# Side-chain chemistry of a minibinder for a Myroides lipocalin-like protein

The site considered here, on a lipocalin-like domain-containing protein from Myroides, poses a problem of mixed chemistry. Its strands, loops and helices place leucine, valine and isoleucine among charged residues, chiefly lysines. A partner must cover nonpolar surface without leaving those charges buried and unpaired. The starting point is a 66-residue minibinder with two helices.

Target sequence: MRRLSVLLLICVFSLFYSCSNDDNSTEGKIEKEWIAFVQKHLIGDWTPKSIEVKPLVGAPVFSTPYPNQPNCKSDILRFEKNFTGTFNQNSSDCQLKINKFKWNHRLGELIFTLENGLEVKAVLLKKSANNLVFAIPVIEIMPIIEKLYPQIVNVDPITLKLLHLKISLEK

Starting binder sequence: SMLDFLKKILNKLKTQAYQIDHEIDELKSSGNSEEAKKEIKKLKPILQAIAIMIIFIFLLIPELSQ

The two are predicted to dock like this:
Amino acid sequence: MRRLSVLLLICVFSLFYSCSNDDNSTEGKIEKEWIAFVQKHLIGDWTPKSIEVKPLVGAPVFSTPYPNQPNCKSDILRFEKNFTGTFNQNSSDCQLKINKFKWNHRLGELIFTLENGLEVKAVLLKKSANNLVFAIPVIEIMPIIEKLYPQIVNVDPITLKLLHLKISLEK
Amino acid sequence: SMLDFLKKILNKLKTQAYQIDHEIDELKSSGNSEEAKKEIKKLKPILQAIAIMIIFIFLLIPELSQ
């Protein structure tokens, strides 16, 4: 028995109920602060500090300091005013690989367009002049996650769709 | 289209879930005071309801699970 219409109605009702309680106190303020953050602070160089893989509810399933190459300069996430950017990544011999991207922003999100055309949507979780935290659904970046946490390939599909990557960076 | 509308709802639910989860993490890391514990107790049920709604959407409309 399929009750798609009834379940969708329940989901929509719950969304409206939640929005009524949260939008008046939280979401509108976060949007304004996020826009100001993008205009004033996002541009520049950010050093990744930690990575976590987390479910929607519960403890992280994987957590690590960002794995910079030993004896090399730190990897750098760079945002430019012209909506381009680079991820400057050192290999084990300190050779620098520059991964270009385009970016945009809307409603508390960063949208990365990679050189292969893939869009990655990141939710901005923390804003300050020197701290950046964002979340990316794991399914949008599986090749990257598989390198960081190889056991992810053994996670069931429903659980996998509920996992997100949480990245902390400093300026 | 209906699929695009549902993708929009799903994105809003995910964003809310990530924000609430992060707020809980910050409350825990701030010393976990009695006021922080009270706020966490308020936020957890909301997060669980959102997670349940996301799970139902994925189970009923597999095209949305990417």

All structures are computed, and each effect comes from comparing predicted interfaces, with nothing measured. Every mutation is in the binder, and each variant is built from, and compared with, the best design so far.

## I57V

The starting design has no reliable placement on the target, so Ile57, in helix 2, has no assignable contacts. Shortening it to valine leaves predicted binding essentially unchanged. The placement stays uncertain, and the mutation is not kept.

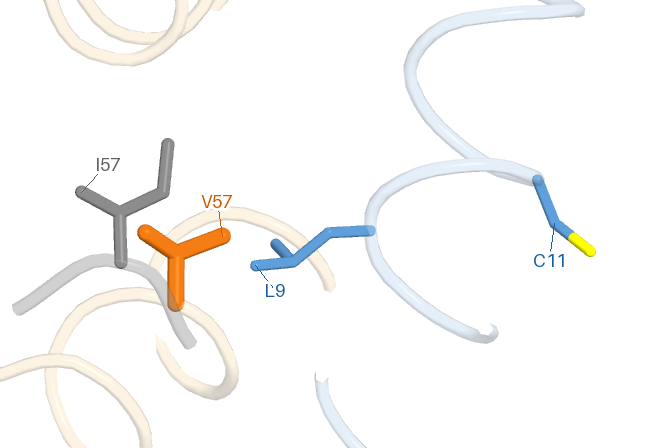
I57V near target Leu9 and Cys11, with the old side chain in gray, the new one in orange and target residues in blue. Here and below, any dashes link polar atoms that lie close in one sampled model; the discussion ignores those that don't recur across predictions.

## L47Y/F58L

In helix 2, Leu47 becomes tyrosine and Phe58 becomes leucine, neither having known partners. Predicted affinity is lower. With no dependable pose, the loss has no structural explanation.

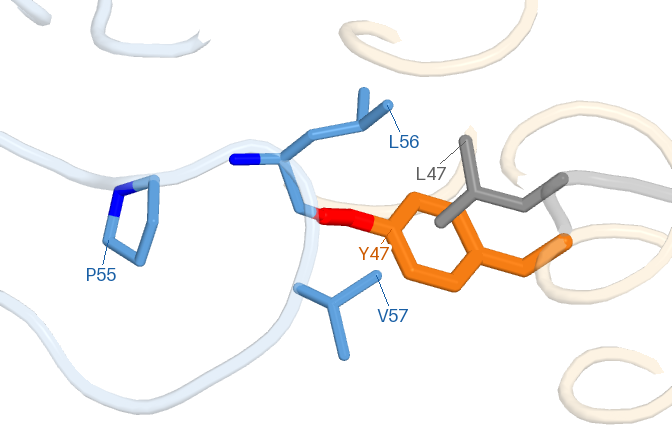
L47Y with target Pro55, Leu56 and Val57.

## L13M/D25E/I55A

This variant changes Leu13 to methionine and Asp25 to glutamate in helix 1, and Ile55 to alanine in helix 2, all without established contacts. It is expected to be a weaker binder. Its position is also unresolved, and the three effects cannot be separated.

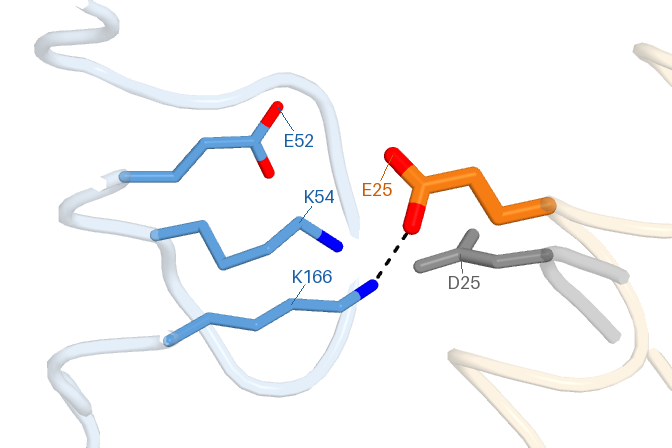
D25E with target Glu52, Lys54 and Lys166.

## L47W

Leu47, its surroundings still undefined, is replaced by the much larger tryptophan. The mutation is predicted to weaken binding, and no trustworthy contacts show why.

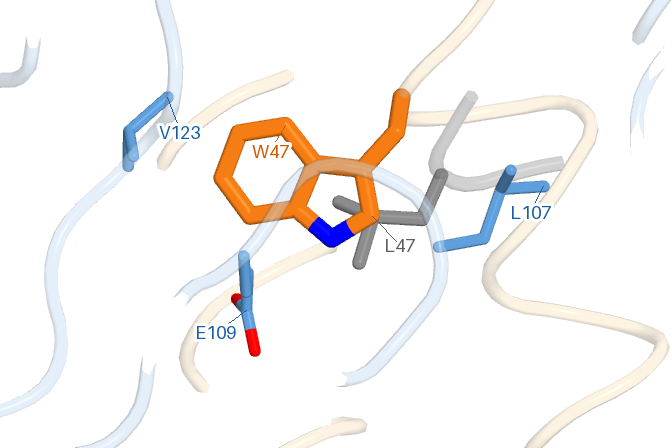
L47W with target Leu107, Glu109 and Val123, the earlier binder superimposed on the variant's pose.

## Y18V/Q48Y

Tyr18 in helix 1 gives way to valine, and Gln48 in helix 2 to tyrosine, again without defined partners. Predicted binding is reduced. The geometry is too uncertain to suggest a cause, and the starting design stands.

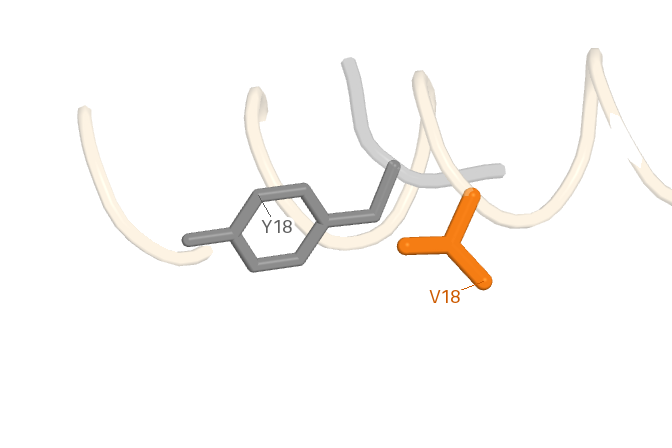
Y18V, with the earlier binder superimposed on the variant's pose and no target residue close enough to draw.

## N11W

Asn11, a small polar residue of helix 1 with no assignable contacts, becomes tryptophan. Predicted binding is greatly improved, and this variant becomes the best design so far.

The binder now has a defined position. Its Trp11 donates a hydrogen bond to target Glu109 and lies against that residue and target Lys121, Val123 and Pro137. An indole suits such a mixed patch, since its broad face covers aliphatic groups while its NH satisfies a polar neighbour. This combination probably anchors helix 1 in a way that asparagine is too small to achieve.

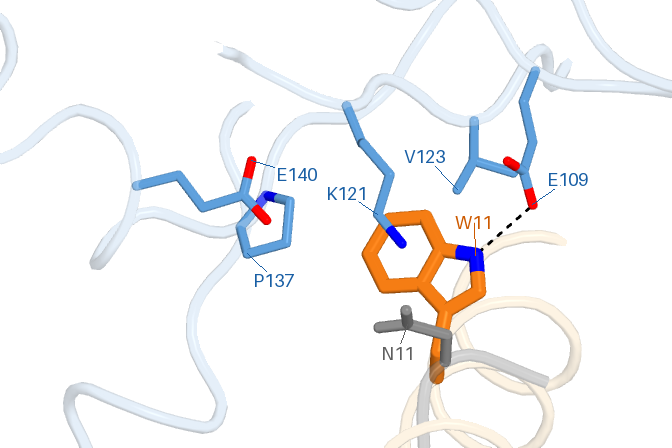
N11W with target Glu109, Lys121, Val123, Pro137 and Glu140.

## L47E

Binder Leu47, which now rests on Leu56 and Val57 of a target loop, is changed to glutamate. Predicted affinity is lower. Glu47 reaches the same two residues, so the likely cost is chemical: a carboxylate beside nonpolar side chains loses hydration without gaining a partner. Leucine is retained.

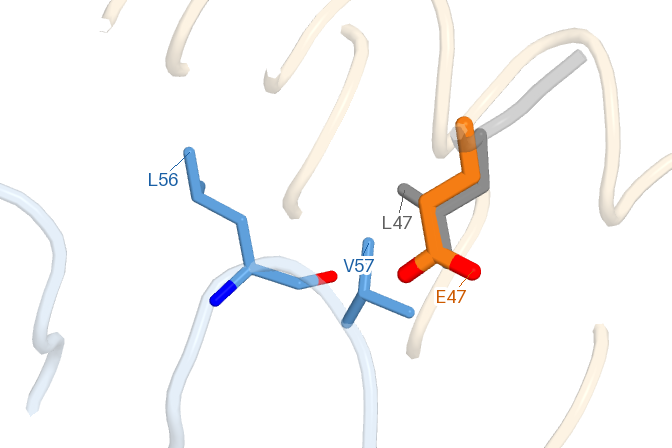
L47E with target Leu56 and Val57.

## T15V/H22F/S65E

In helix 1, Thr15 touches target Val123, while His22 meets target Leu125, Val133 and Lys166 and hydrogen-bonds to that lysine. Ser65, in a binder loop, grazes target Lys161. Replacing them with valine, phenylalanine and glutamate leaves predicted binding about the same, and none is kept.

Val15 preserves its contact, and Phe22 exchanges target Lys166 for Lys126, losing the hydrogen bond. Glu65 forms a salt bridge with target Lys161, and binder Met53 reaches target Val12. Gains and losses may cancel.

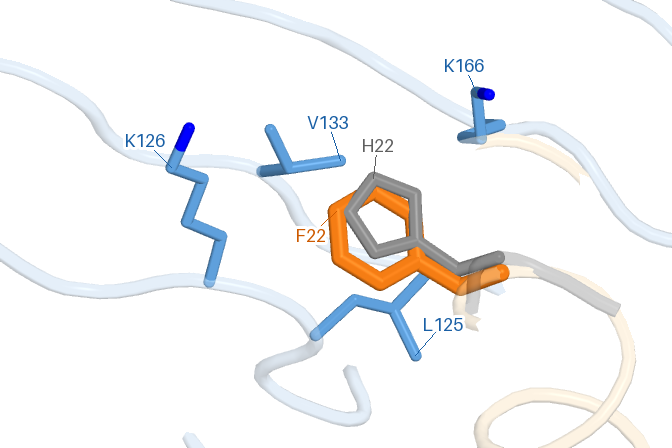
H22F with target Leu125, Lys126, Val133 and Lys166.

## Y18L/L47V/Q48Y

Binder Tyr18 spans target Leu56, Val123, Ala135, Pro137 and His164. Binder Leu47 covers target Leu56 and Val57, and binder Gln48 also meets Val57. Changing them to leucine, valine and tyrosine is predicted to weaken binding.

Leu18 no longer reaches target Ala135 or Pro137, and Val47 and Tyr48 touch only target Val57. Elsewhere, binder Lys14, Asp21 and Glu26 gain contacts while Ala51 and Phe58 lose them. Thinner packing at positions 18 and 47 is a plausible cause, though no mutation is isolated.

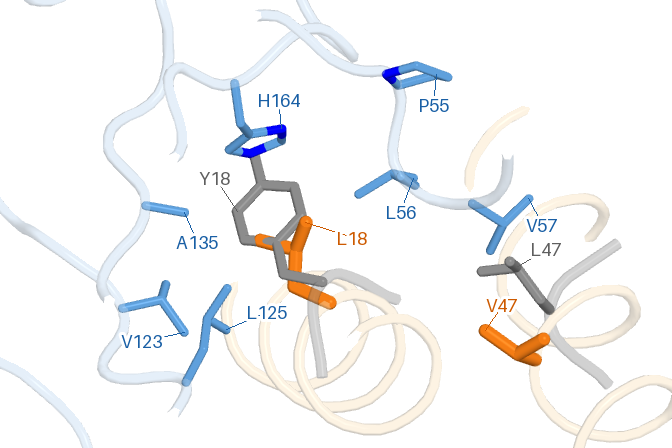
Y18L and L47V with target Pro55, Leu56, Val57, Val123, Leu125, Ala135 and His164.

## H22Y

Here tyrosine alone replaces His22, the neighbour of target Leu125, Val133 and Lys166. Predicted affinity is roughly unchanged, so histidine stays. Tyr22 lies along target Leu125, Lys126 and Lys166 without the hydrogen bond, and binder Glu26 loses its salt bridge to Lys126. The larger ring may just repay these polar losses.

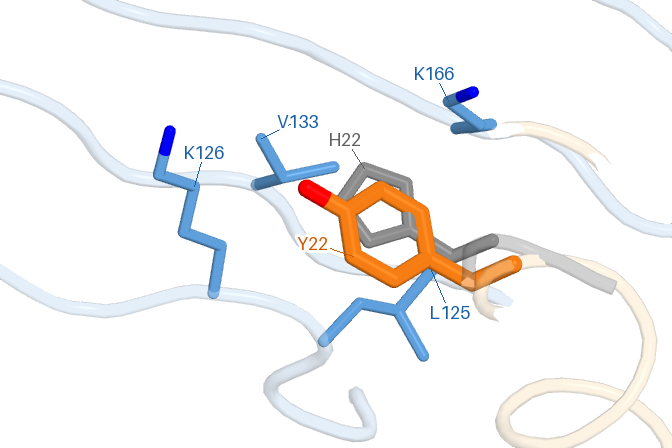
H22Y with target Leu125, Lys126, Val133 and Lys166.

## A51L/I57F/L60V

In helix 2, Ala51 touches target Leu56, whereas Ile57 and Leu60 make no consistent contact. With leucine, phenylalanine and valine in their places, the variant is expected to be a weaker binder.

Leu51 adds target Leu162, Phe57 meets target Leu9 and Val60 brushes target Ser5, while binder Gln48 leaves target Val57. The extra bulk may disturb how the helix sits, but the contacts offer no clear explanation.

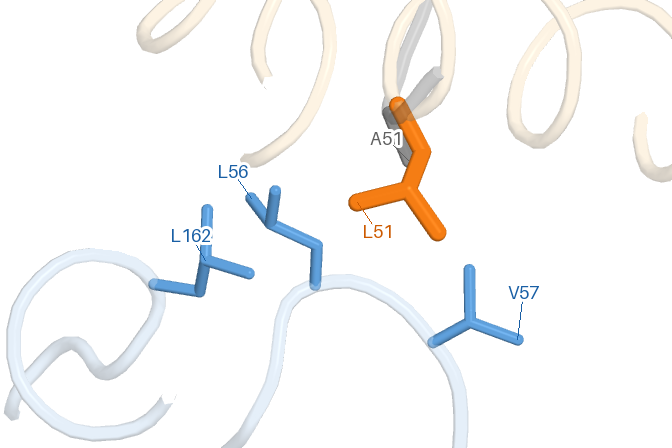
A51L with target Leu56, Val57 and Leu162.

## H22M/E26D

His22, hydrogen-bonded to target Lys166, becomes methionine, and Glu26, paired with target Lys126, becomes aspartate. Predicted binding is reduced.

Met22 contacts target Leu125, Lys126, Val133 and Lys166, and binder Tyr18 also gains Leu125. However, the hydrogen bond is gone, and the shorter Asp26 scarcely reaches Lys126. A flexible methionine may compensate for these losses less well than the tyrosine ring does.

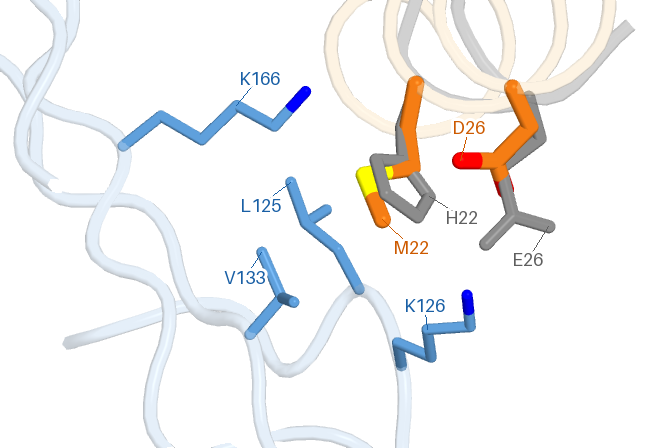
H22M and E26D with target Leu125, Lys126, Val133 and Lys166.

## Y18K/L59P

Lysine replaces Tyr18, which bridges target Leu56 and the neighbouring strands, and proline replaces Leu59, a helix 2 residue with no persistent target contact. Predicted affinity is far lower, and the binder can no longer be placed reliably. Either mutation could be responsible: lysine brings charge to a largely nonpolar patch, and proline disrupts helical hydrogen bonding. The design carrying only N11W remains the best so far.

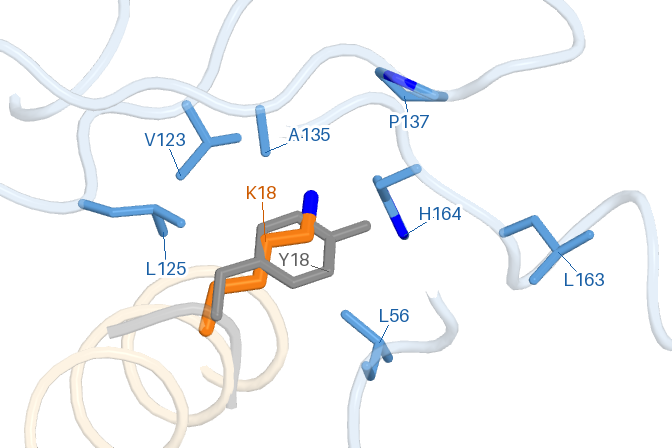
Y18K with target Leu56, Val123, Leu125, Ala135, Pro137, Leu163 and His164.

## T15A/D21S

Two helix 1 residues shrink. Thr15, against target Val123, becomes alanine, and Asp21, salt-bridged to target Lys54, becomes serine. The pair is predicted to strengthen binding and is carried forward.

Ala15 still meets Val123, while Ser21 contacts target Leu56 and hydrogen-bonds to its backbone. Binder Trp11, Ala17 and Ala51 gain target Ala122, Leu56 and Leu162, respectively. In exchange, binder Glu26 loses its salt bridge, His22 its packing against target Lys166, and Gln48 its contact with target Val57. Smaller side chains may let the helix settle closer, although neither mutation can be credited alone.

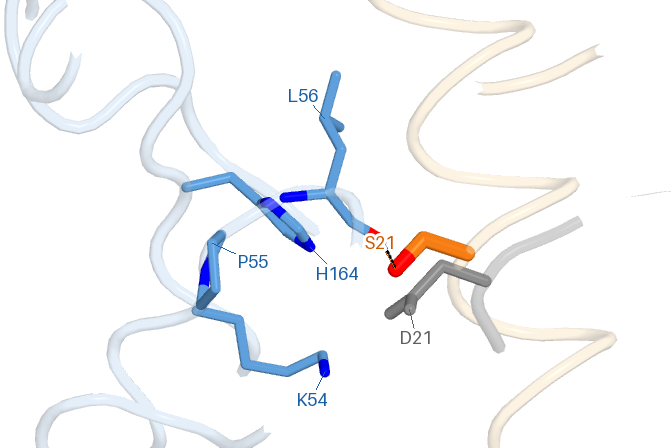
D21S with target Lys54, Pro55, Leu56 and His164.

## Q19K/H22Y/F58Y

Binder Gln19 and His22 both touch target Leu125, and they hydrogen-bond to the target's Leu124 backbone and Lys166, respectively. Phe58, in helix 2, lies on target Ile139 and Lys161. With lysine at 19 and tyrosines at 22 and 58, predicted affinity is higher, and all three are kept.

Lys19 shifts to target Val123, Tyr22 covers target Leu125, Lys126 and Lys166, and Tyr58 keeps the phenylalanine's partners. Both hydrogen bonds disappear, as does a salt bridge from binder Asp25 to target Lys166, so better packing may outweigh the polar losses. Since H22Y alone is about neutral in the earlier design, the gain probably depends on its companions or on the altered background.

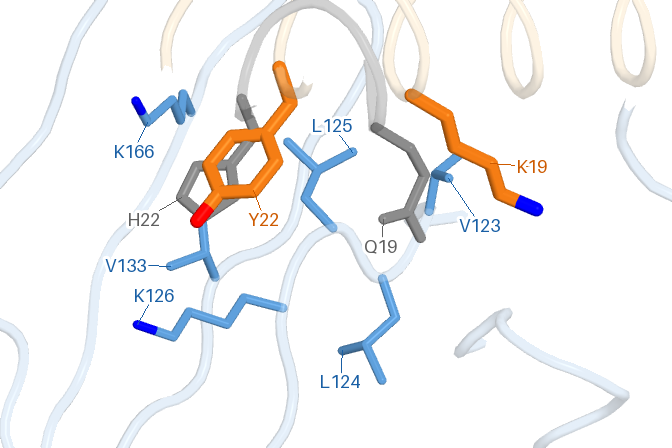
H22Y and Q19K with target Val123, Leu124, Leu125, Lys126, Val133 and Lys166.

## A17Q/I55L

Ala17, beside target Leu56, becomes glutamine, and Ile55, against target Ile158 and Leu162, becomes leucine. Predicted binding is reduced, and neither is kept.

Gln17 retains its contact, but Leu55 no longer engages the target consistently. Binder Leu47 leaves target Leu56 and Val57, and Trp11 loses target Ala122. Binder Lys12 approaches the like-charged target Arg106, although Ser65 gains a backbone hydrogen bond to target Lys161. Altered branching at position 55 may loosen helix 2, but the larger Gln17 could also shift the binder.

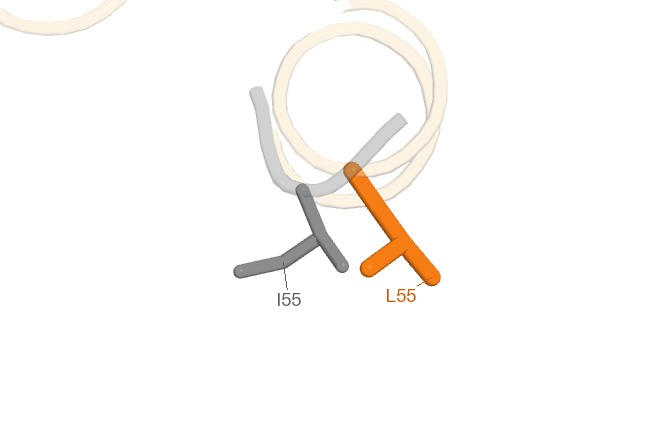
I55L, with the earlier binder superimposed on the variant's pose and no target residue near enough to show.

## What the target wants from a binder

The best design overall carries N11W/T15A/Q19K/D21S/H22Y/F58Y. Its interface is confidently modelled, and it is expected to be a much stronger binder than the starting design.

Final binder sequence: SMLDFLKKILWKLKAQAYKISYEIDELKSSGNSEEAKKEIKKLKPILQAIAIMIIFIYLLIPELSQ

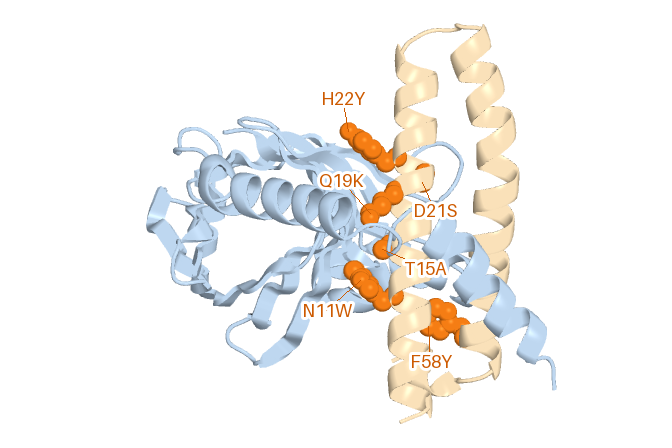
The final complex, with the target in pale blue, the binder in pale orange and side chains that differ from the start as orange spheres.

The predictions favor an interface led by aromatic residues on helix 1. Tryptophan at 11, beside target Glu109 and Val123, has the clearest support. Tyrosine at 18 spans target Leu56 and the strands, and position 22 accepts an aromatic ring near target Leu125. Alanine at 15 and serine at 21 are favored as a pair, as is lysine at 19 together with tyrosines at 22 and 58.

On helix 2, the predictions favor fitted nonpolar packing: Leu47 against target Leu56 and Val57, binder Ala51, Ile54 and Ile55 around target Leu162, and Tyr58 against target Ile139 and Lys161. They disfavor glutamate or tryptophan at 47. Combined mutations argue, less directly, against replacing Tyr18 or Ile55, adding bulk at 51 and 57, or placing proline in helix 2. Extra contacts or salt bridges do not by themselves ensure higher predicted affinity.